Sequence variants of a minibinder against D-beta-hydroxybutyrate dehydrogenase

The surface covered by the binder was a largely hydrophobic patch where a helix lay beside an exposed strand edge. It belonged to D-beta-hydroxybutyrate dehydrogenase from Pseudomonadota. All structures, and the effect of every sequence change, were computed rather than measured.

Target sequence: MTSLNGKTALVTGSTSGIGLGIAQVLAQAGANIVLNGFGDSDAALAAIRAIGTEVINHAADMRNSKEIEAMFAVVHERFGALDVLVNNAGIQHVSPIETFDAQKWDDIIAINLSSGFHTTRLALPGMRTRNWGRIINIASVHGLVGSAGKSAYVAAKHGLVQHPVNRLNN

Starting minibinder, 79 residues: DDEDELLDKLFDEKIEQEGDKVTVTIKPKKKPKGGIYTKEEKAKIIKKIPKTVLAHLLQDNPKEVEIYFGNQSILQPLI

At the start, the binder's second helix rested against the target's helical residues I18, G21, I22 and V25 and reached across to R134 and I136. Its third strand paired with the backbone of target I135, N137 and A139. Each variant was made from, and compared with, the best design so far, called the working design.

N61S/I67W: a worse binder, by prediction. The variant could not be placed reliably on the target. Binder loop residue N61 had held no stable contact, whereas I67 had paired with target N137 and A139 and packed against I138. Tryptophan may have been too bulky for that strand position, though it was not tested alone.

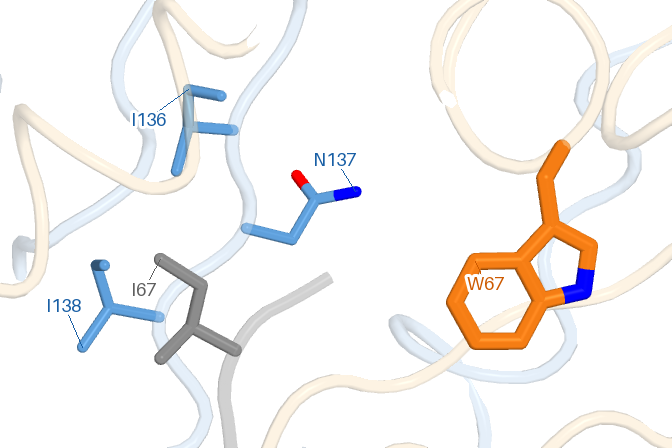
I67W near target I136, N137 and I138, with the variant laid onto the earlier pose, the old side chain gray, the new one orange and the target residues blue. Only one of the repeated predictions is pictured each time, with dashes for its possible hydrogen bonds; only those that persist from model to model count as bonds in the text.

Carrying P50W/P77Q, the binder formed a weaker predicted interaction than the working design. No dependable binding mode emerged. P50, in the second helix, had sat against target G21, I22 and V25, while loop residue P77 had no lasting partner. A large indole plausibly did not fit where the helices met.

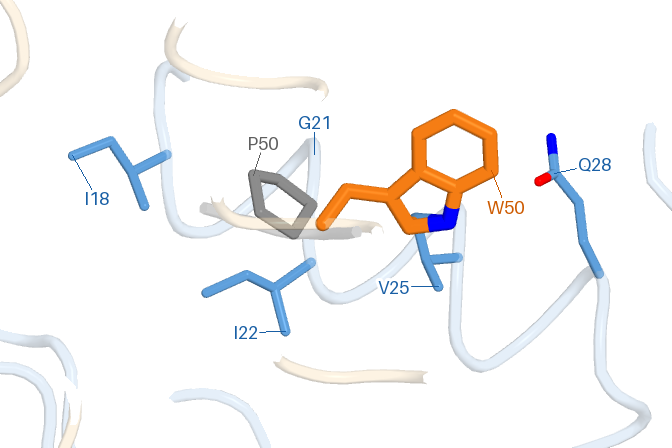
P50W beside target I18, G21, I22, V25 and Q28.

For the I46P/D60L variant, predicted binding deteriorated. Its position on the target was also unresolved. Binder I46 had packed against target I18, and loop residue D60 had only grazed target M1 and R134. Proline lacks a backbone amide hydrogen and may have disturbed the second helix.

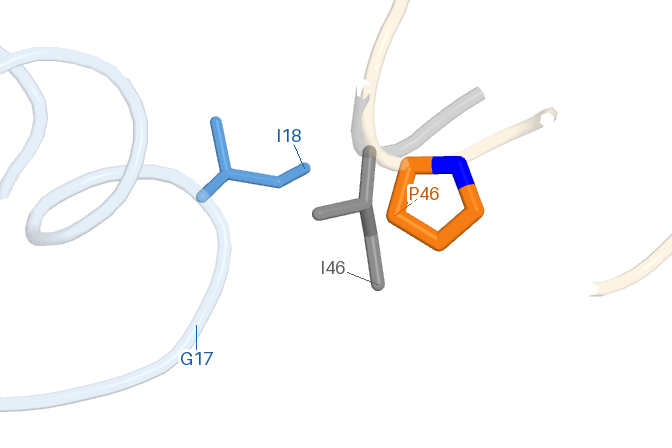
I46P beside target G17 and I18.

With P50A/K63R, the binder was expected to bind far more tightly, and this became the working design. A50 kept target I22 and V25 but left G21, while R63, in a loop, lost the lysine's faint contacts. The binder shifted, bringing its I46 onto target G17 and its L54 onto target L4 and L26, at the cost of contacts with target V161 and N137. Small, helix-favoring alanine probably let the helices settle together.

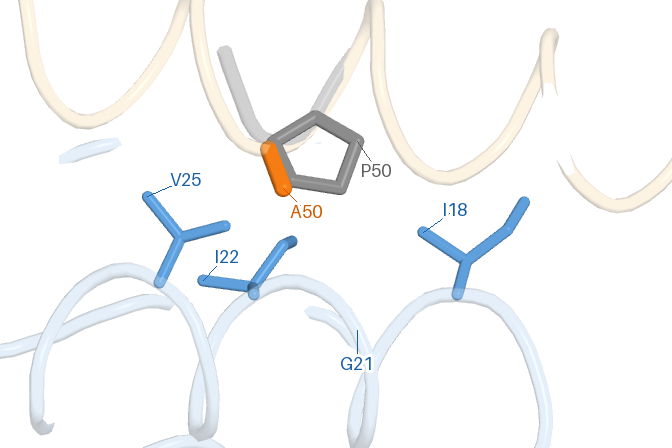
P50A facing target I18, G21, I22 and V25.

Bottom line on L57Y/E64W: much poorer predicted binding. Helix residue L57 had nestled among target L26, V84, R134 and I136, but tyrosine found no stable partner. The binder docked differently, with strand residue W64 against target L124 and G133, where glutamate had only brushed target N137. Either aromatic could have forced the move.

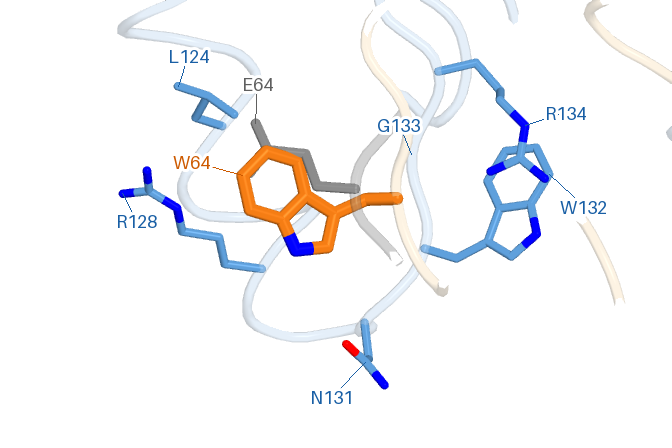
E64W near target L124, G133 and R134, with the old binder laid onto the new pose.

The R63K/I74V change was about neutral for predicted binding and was not kept. Neither arginine nor lysine at binder position 63 held the target, and valine lost the light touch of loop residue I74 on target L144 and V145. Since lysine returned at no evident cost, P50A probably accounted for the earlier gain.

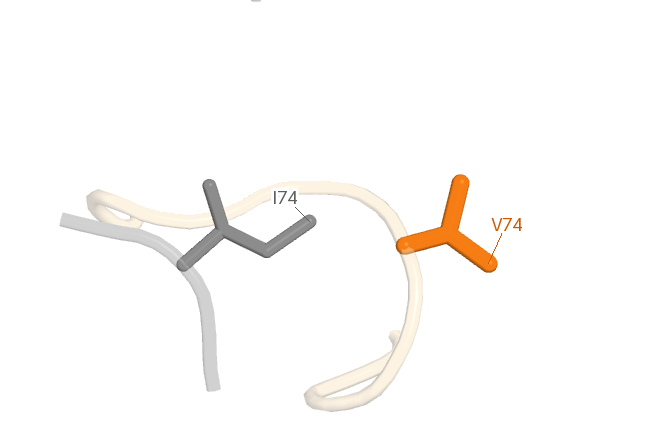
I74V with the old binder laid onto the new pose and no target residue near enough to draw.

L58F/P62A: essentially no change in predicted binding, so the working design stayed. Helix residue L58 had covered target M1 through L4. Phenylalanine retained T2, S3 and L4 but lost M1, including its backbone hydrogen bond, and binder loop residue A62 just grazed target R134. The target's N-terminus seemed to accept another large hydrophobic side chain.

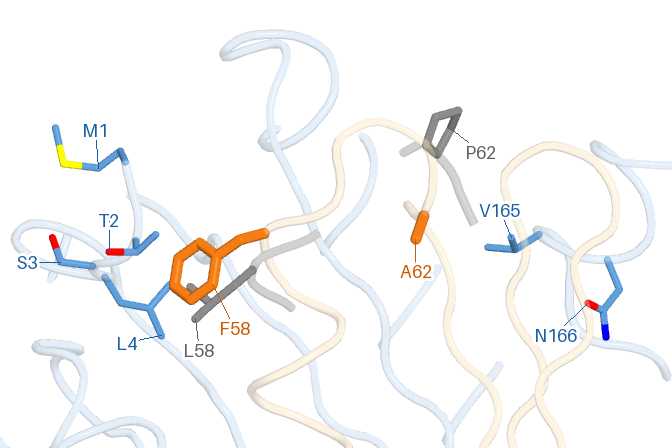
L58F and P62A with target M1, T2, S3, L4, V165 and N166.

Carrying L57I/L58H, the binder made a weaker modelled interaction than the working design. I57 preserved the leucine's contacts, but H58 held only target L4, and binder L54 slipped off target L4 and L26. The contacts pointed toward the more polar histidine, although beta-branched isoleucine might also have strained the helix.

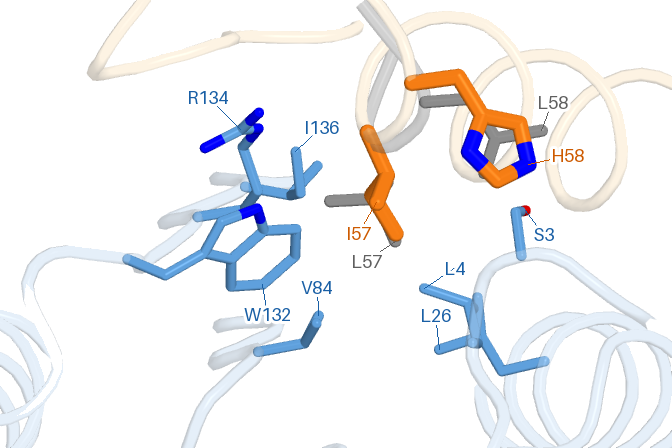
L57I and L58H among target L4, L26, V84, R134 and I136.

For the V65I/I74P variant, predicted binding improved, and both replacements were carried forward. Strand residue I65 still packed against target I136 and now paired with the backbone of I135 as well as N137. P74 had no lasting contact. Binder P62 and E64 gained hydrogen bonds to target R134 and N137, respectively, while L57 left target L26, V84 and I136. The extra carbon may have seated the strand better, or proline may have stiffened its loop.

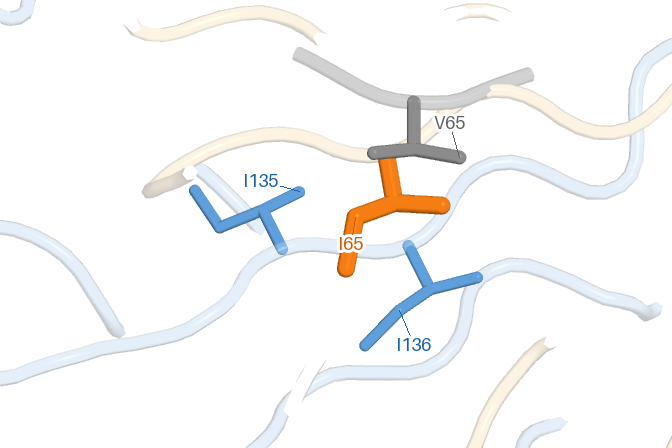
V65I beside target I135 and I136.

With A50W/L58E, the binder was expected to bind far less tightly. W50 lay against target V25, L26 and A29, having left I22, which binder V53 also lost. E58 gave up the leucine's hold on the target's N-terminus and only skimmed T2 and R134. Bulk between the helices and charge at a hydrophobic contact were both plausible causes.

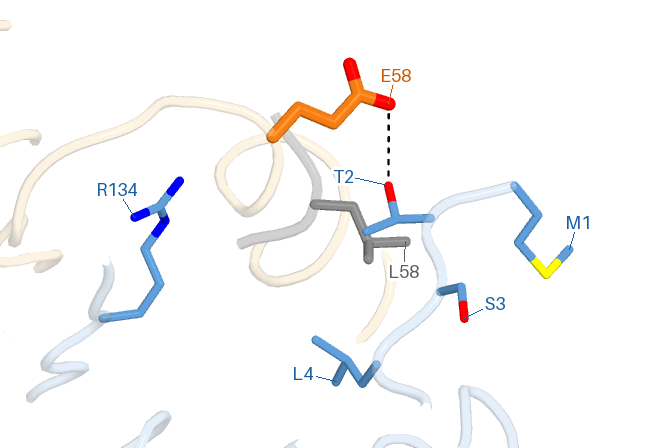
L58E near target M1, T2, S3, L4 and R134.

Bottom line on K21Y/I49S: much poorer computed binding. K21, in the binder's second strand, had scarcely reached target V161, and tyrosine made no stable contact. Helix residue I49 had packed against target I18, which serine hardly touched. Losing that hydrophobic cover offered the simplest explanation, though the two replacements were not separated.

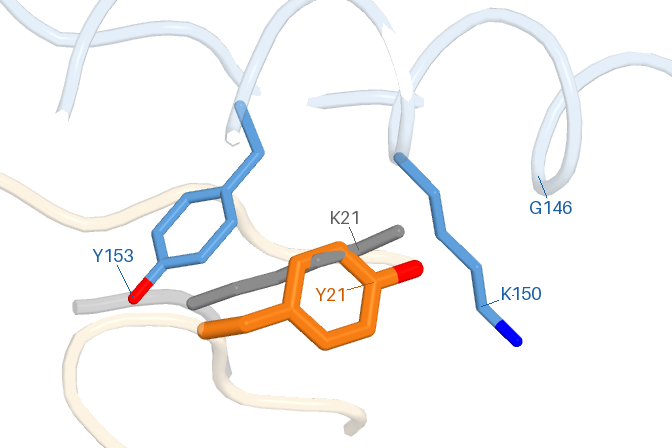
K21Y with target G146, K150 and Y153, the old binder laid onto the new pose.

The Y37R/L57A change hurt predicted binding. Binder loop position 37 had no steady partner before or after. A57 kept the backbone hydrogen bond to target R134 but lost the leucine's packing against target L4 and R134. That loss may have mattered in this design, but an indirect effect of the new arginine could not be excluded.

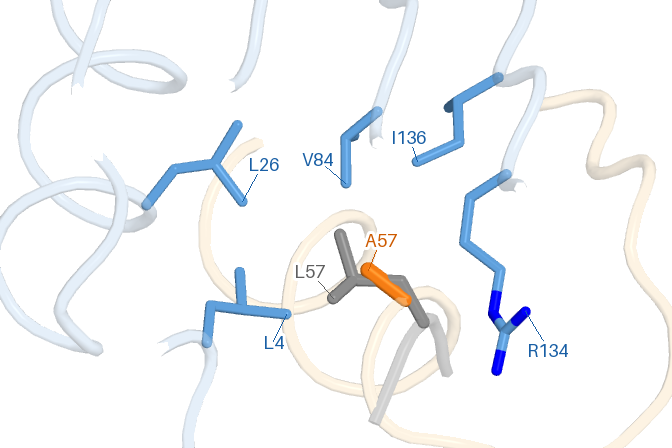
L57A among target L4, L26, V84, R134 and I136.

I67E/Q72M: a far worse binder, by prediction. E67 lost both the pairing with target N137 and A139 and the packing against I138. The binder adopted another orientation, in which its previously free loop position 72 met target V25 and Q28. A carboxylate is costly to bury, so position 67 probably suited it poorly.

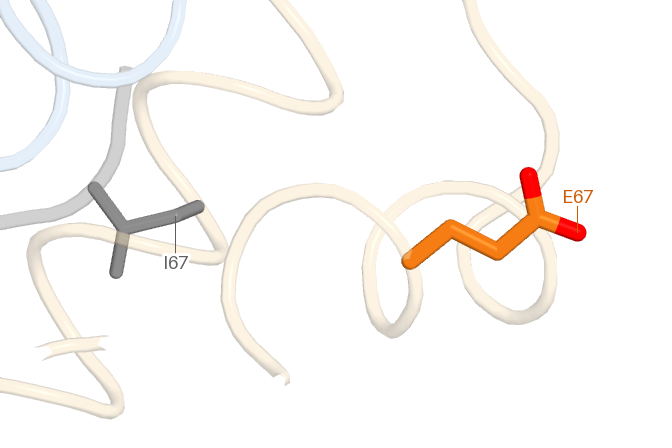
I67E with the old binder laid onto the new pose and no target residue within drawing range.

Carrying I65T/E66R, the binder formed a weaker computed interaction than the working design. T65 still touched target I136 and paired with N137, but both it and binder R63 lost their backbone bonds to target I135. Binder position 66 moved from target V161 to N137 and A139. A smaller, polar residue at 65 or the charge reversal beside it may have frayed the strand pairing.

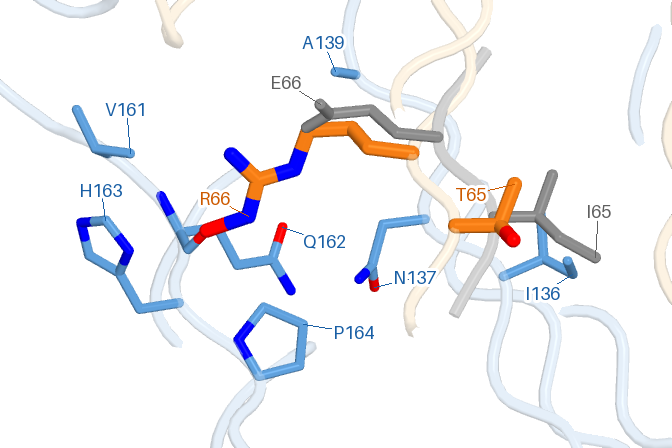
I65T and E66R near target I136, N137, A139 and V161.

For the F69N/Q72L variant, modelled binding deteriorated. Strand residue F69 had lightly touched target S140 through H142. N69 made backbone hydrogen bonds with target A139 and V141, and L72 added one to H142, while binder L54 and P62 lost target L26 and R134, respectively. These mixed changes did not explain the result.

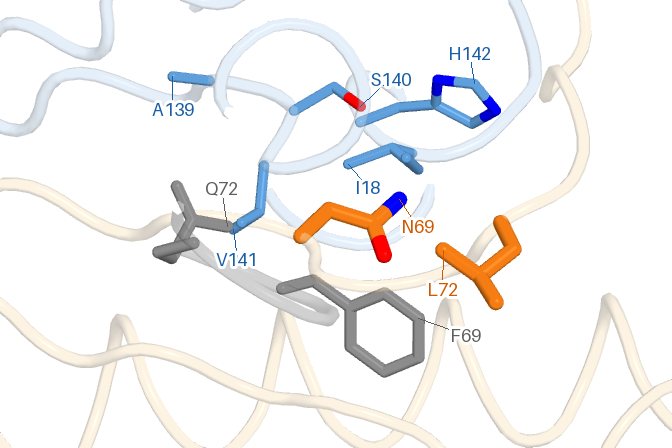
F69N and Q72L with target I18, A139, S140, V141 and H142.

With L57M/I65V, the binder was expected to bind much less tightly. M57 traded target L4 for L26, V84 and I136, and V65 kept the same partners as isoleucine, so the contacts gave little reason for so large a drop. The result agreed with a preference for isoleucine at 65, but flexible methionine may have contributed.

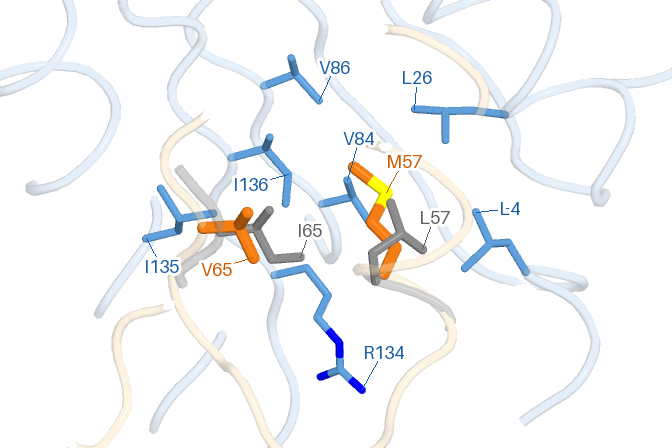
L57M and I65V among target L4, L26, V84, R134, I135 and I136.

Bottom line on P62I/G70I: improved predicted binding, and a new working design. I62 kept the loop's backbone bond to target R134, and I70 brushed target V141 through G143, where glycine had held nothing. Nearby, binder F69 packed against target S140 and binder N71 paired with target V141, although L54 and E64 lost contacts. Exchanging flexible glycine for strand-favoring isoleucine may have extended the pairing, but neither replacement was tried alone.

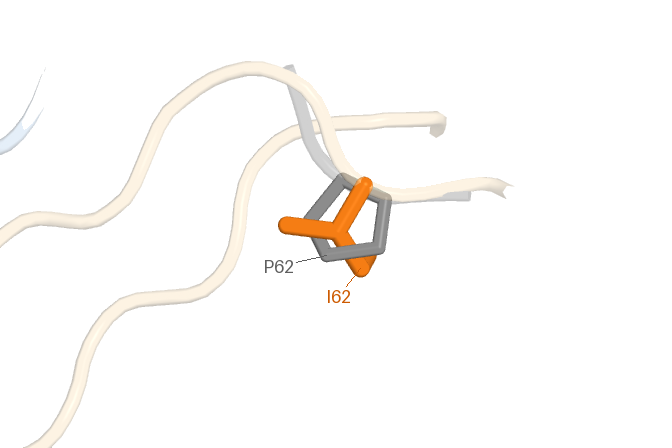
P62I, with no target residue close enough to be shown.

The L54A/L57S change was roughly neutral for predicted binding and was not adopted. A54 lost the leucine's packing against target V25 and A29, and S57 kept only the backbone bond to target R134. Binder I49 and A50 gained target I22 and G21, respectively, which perhaps compensated. Leucine at 57 thus appeared dispensable in this setting.

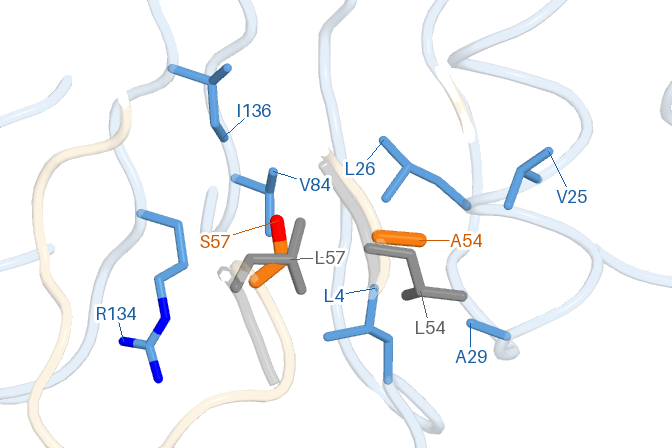
L54A and L57S near target L4, V25, L26, A29 and R134.

The best design overall carried P50A/P62I/K63R/V65I/G70I/I74P. It was predicted to bind far better than the start, and its interface was modelled with confidence.

Final sequence: DDEDELLDKLFDEKIEQEGDKVTVTIKPKKKPKGGIYTKEEKAKIIKKIAKTVLAHLLQDNIREIEIYFINQSPLQPLI

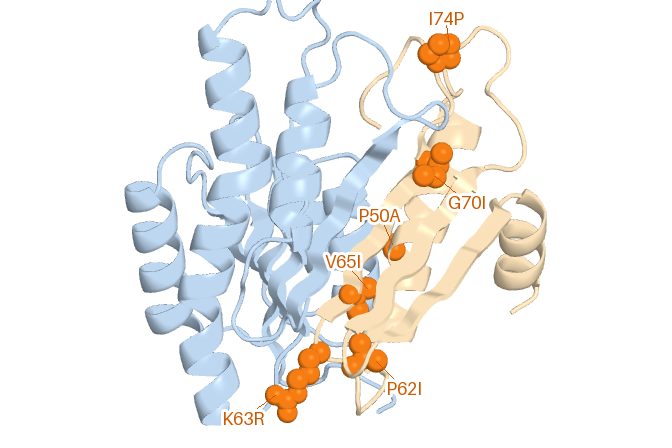
The whole final complex, with the target pale blue, the binder pale orange and the side chains that differ from the start as orange spheres.

The predictions favored a binder that laid a hydrophobic helix face against the target's helix. Isoleucines at binder positions 46 and 49 covered target I18, a small alanine at 50 fitted against target I22 and V25, and V53 bridged target I22 and I136. Leucine or phenylalanine at 58 covered the target's N-terminus. Position 57 was less clear: most variants that changed it fared worse, yet serine was tolerated alongside A54.

They also favored a long strand paired with the target's backbone from I135 to V141, with isoleucines at binder positions 65 and 67 against target I136 and I138, and possibly a strand-forming residue at 70. In the final model, the binder's tail also lay against target I91, Q92 and Y153, and its D20 formed a salt bridge with target R167. Because replacements came in pairs, the features to avoid remained inferences: tryptophan at 50 or 67, proline within the contact helix, and polar or charged side chains at 49, 58, 65 and 67.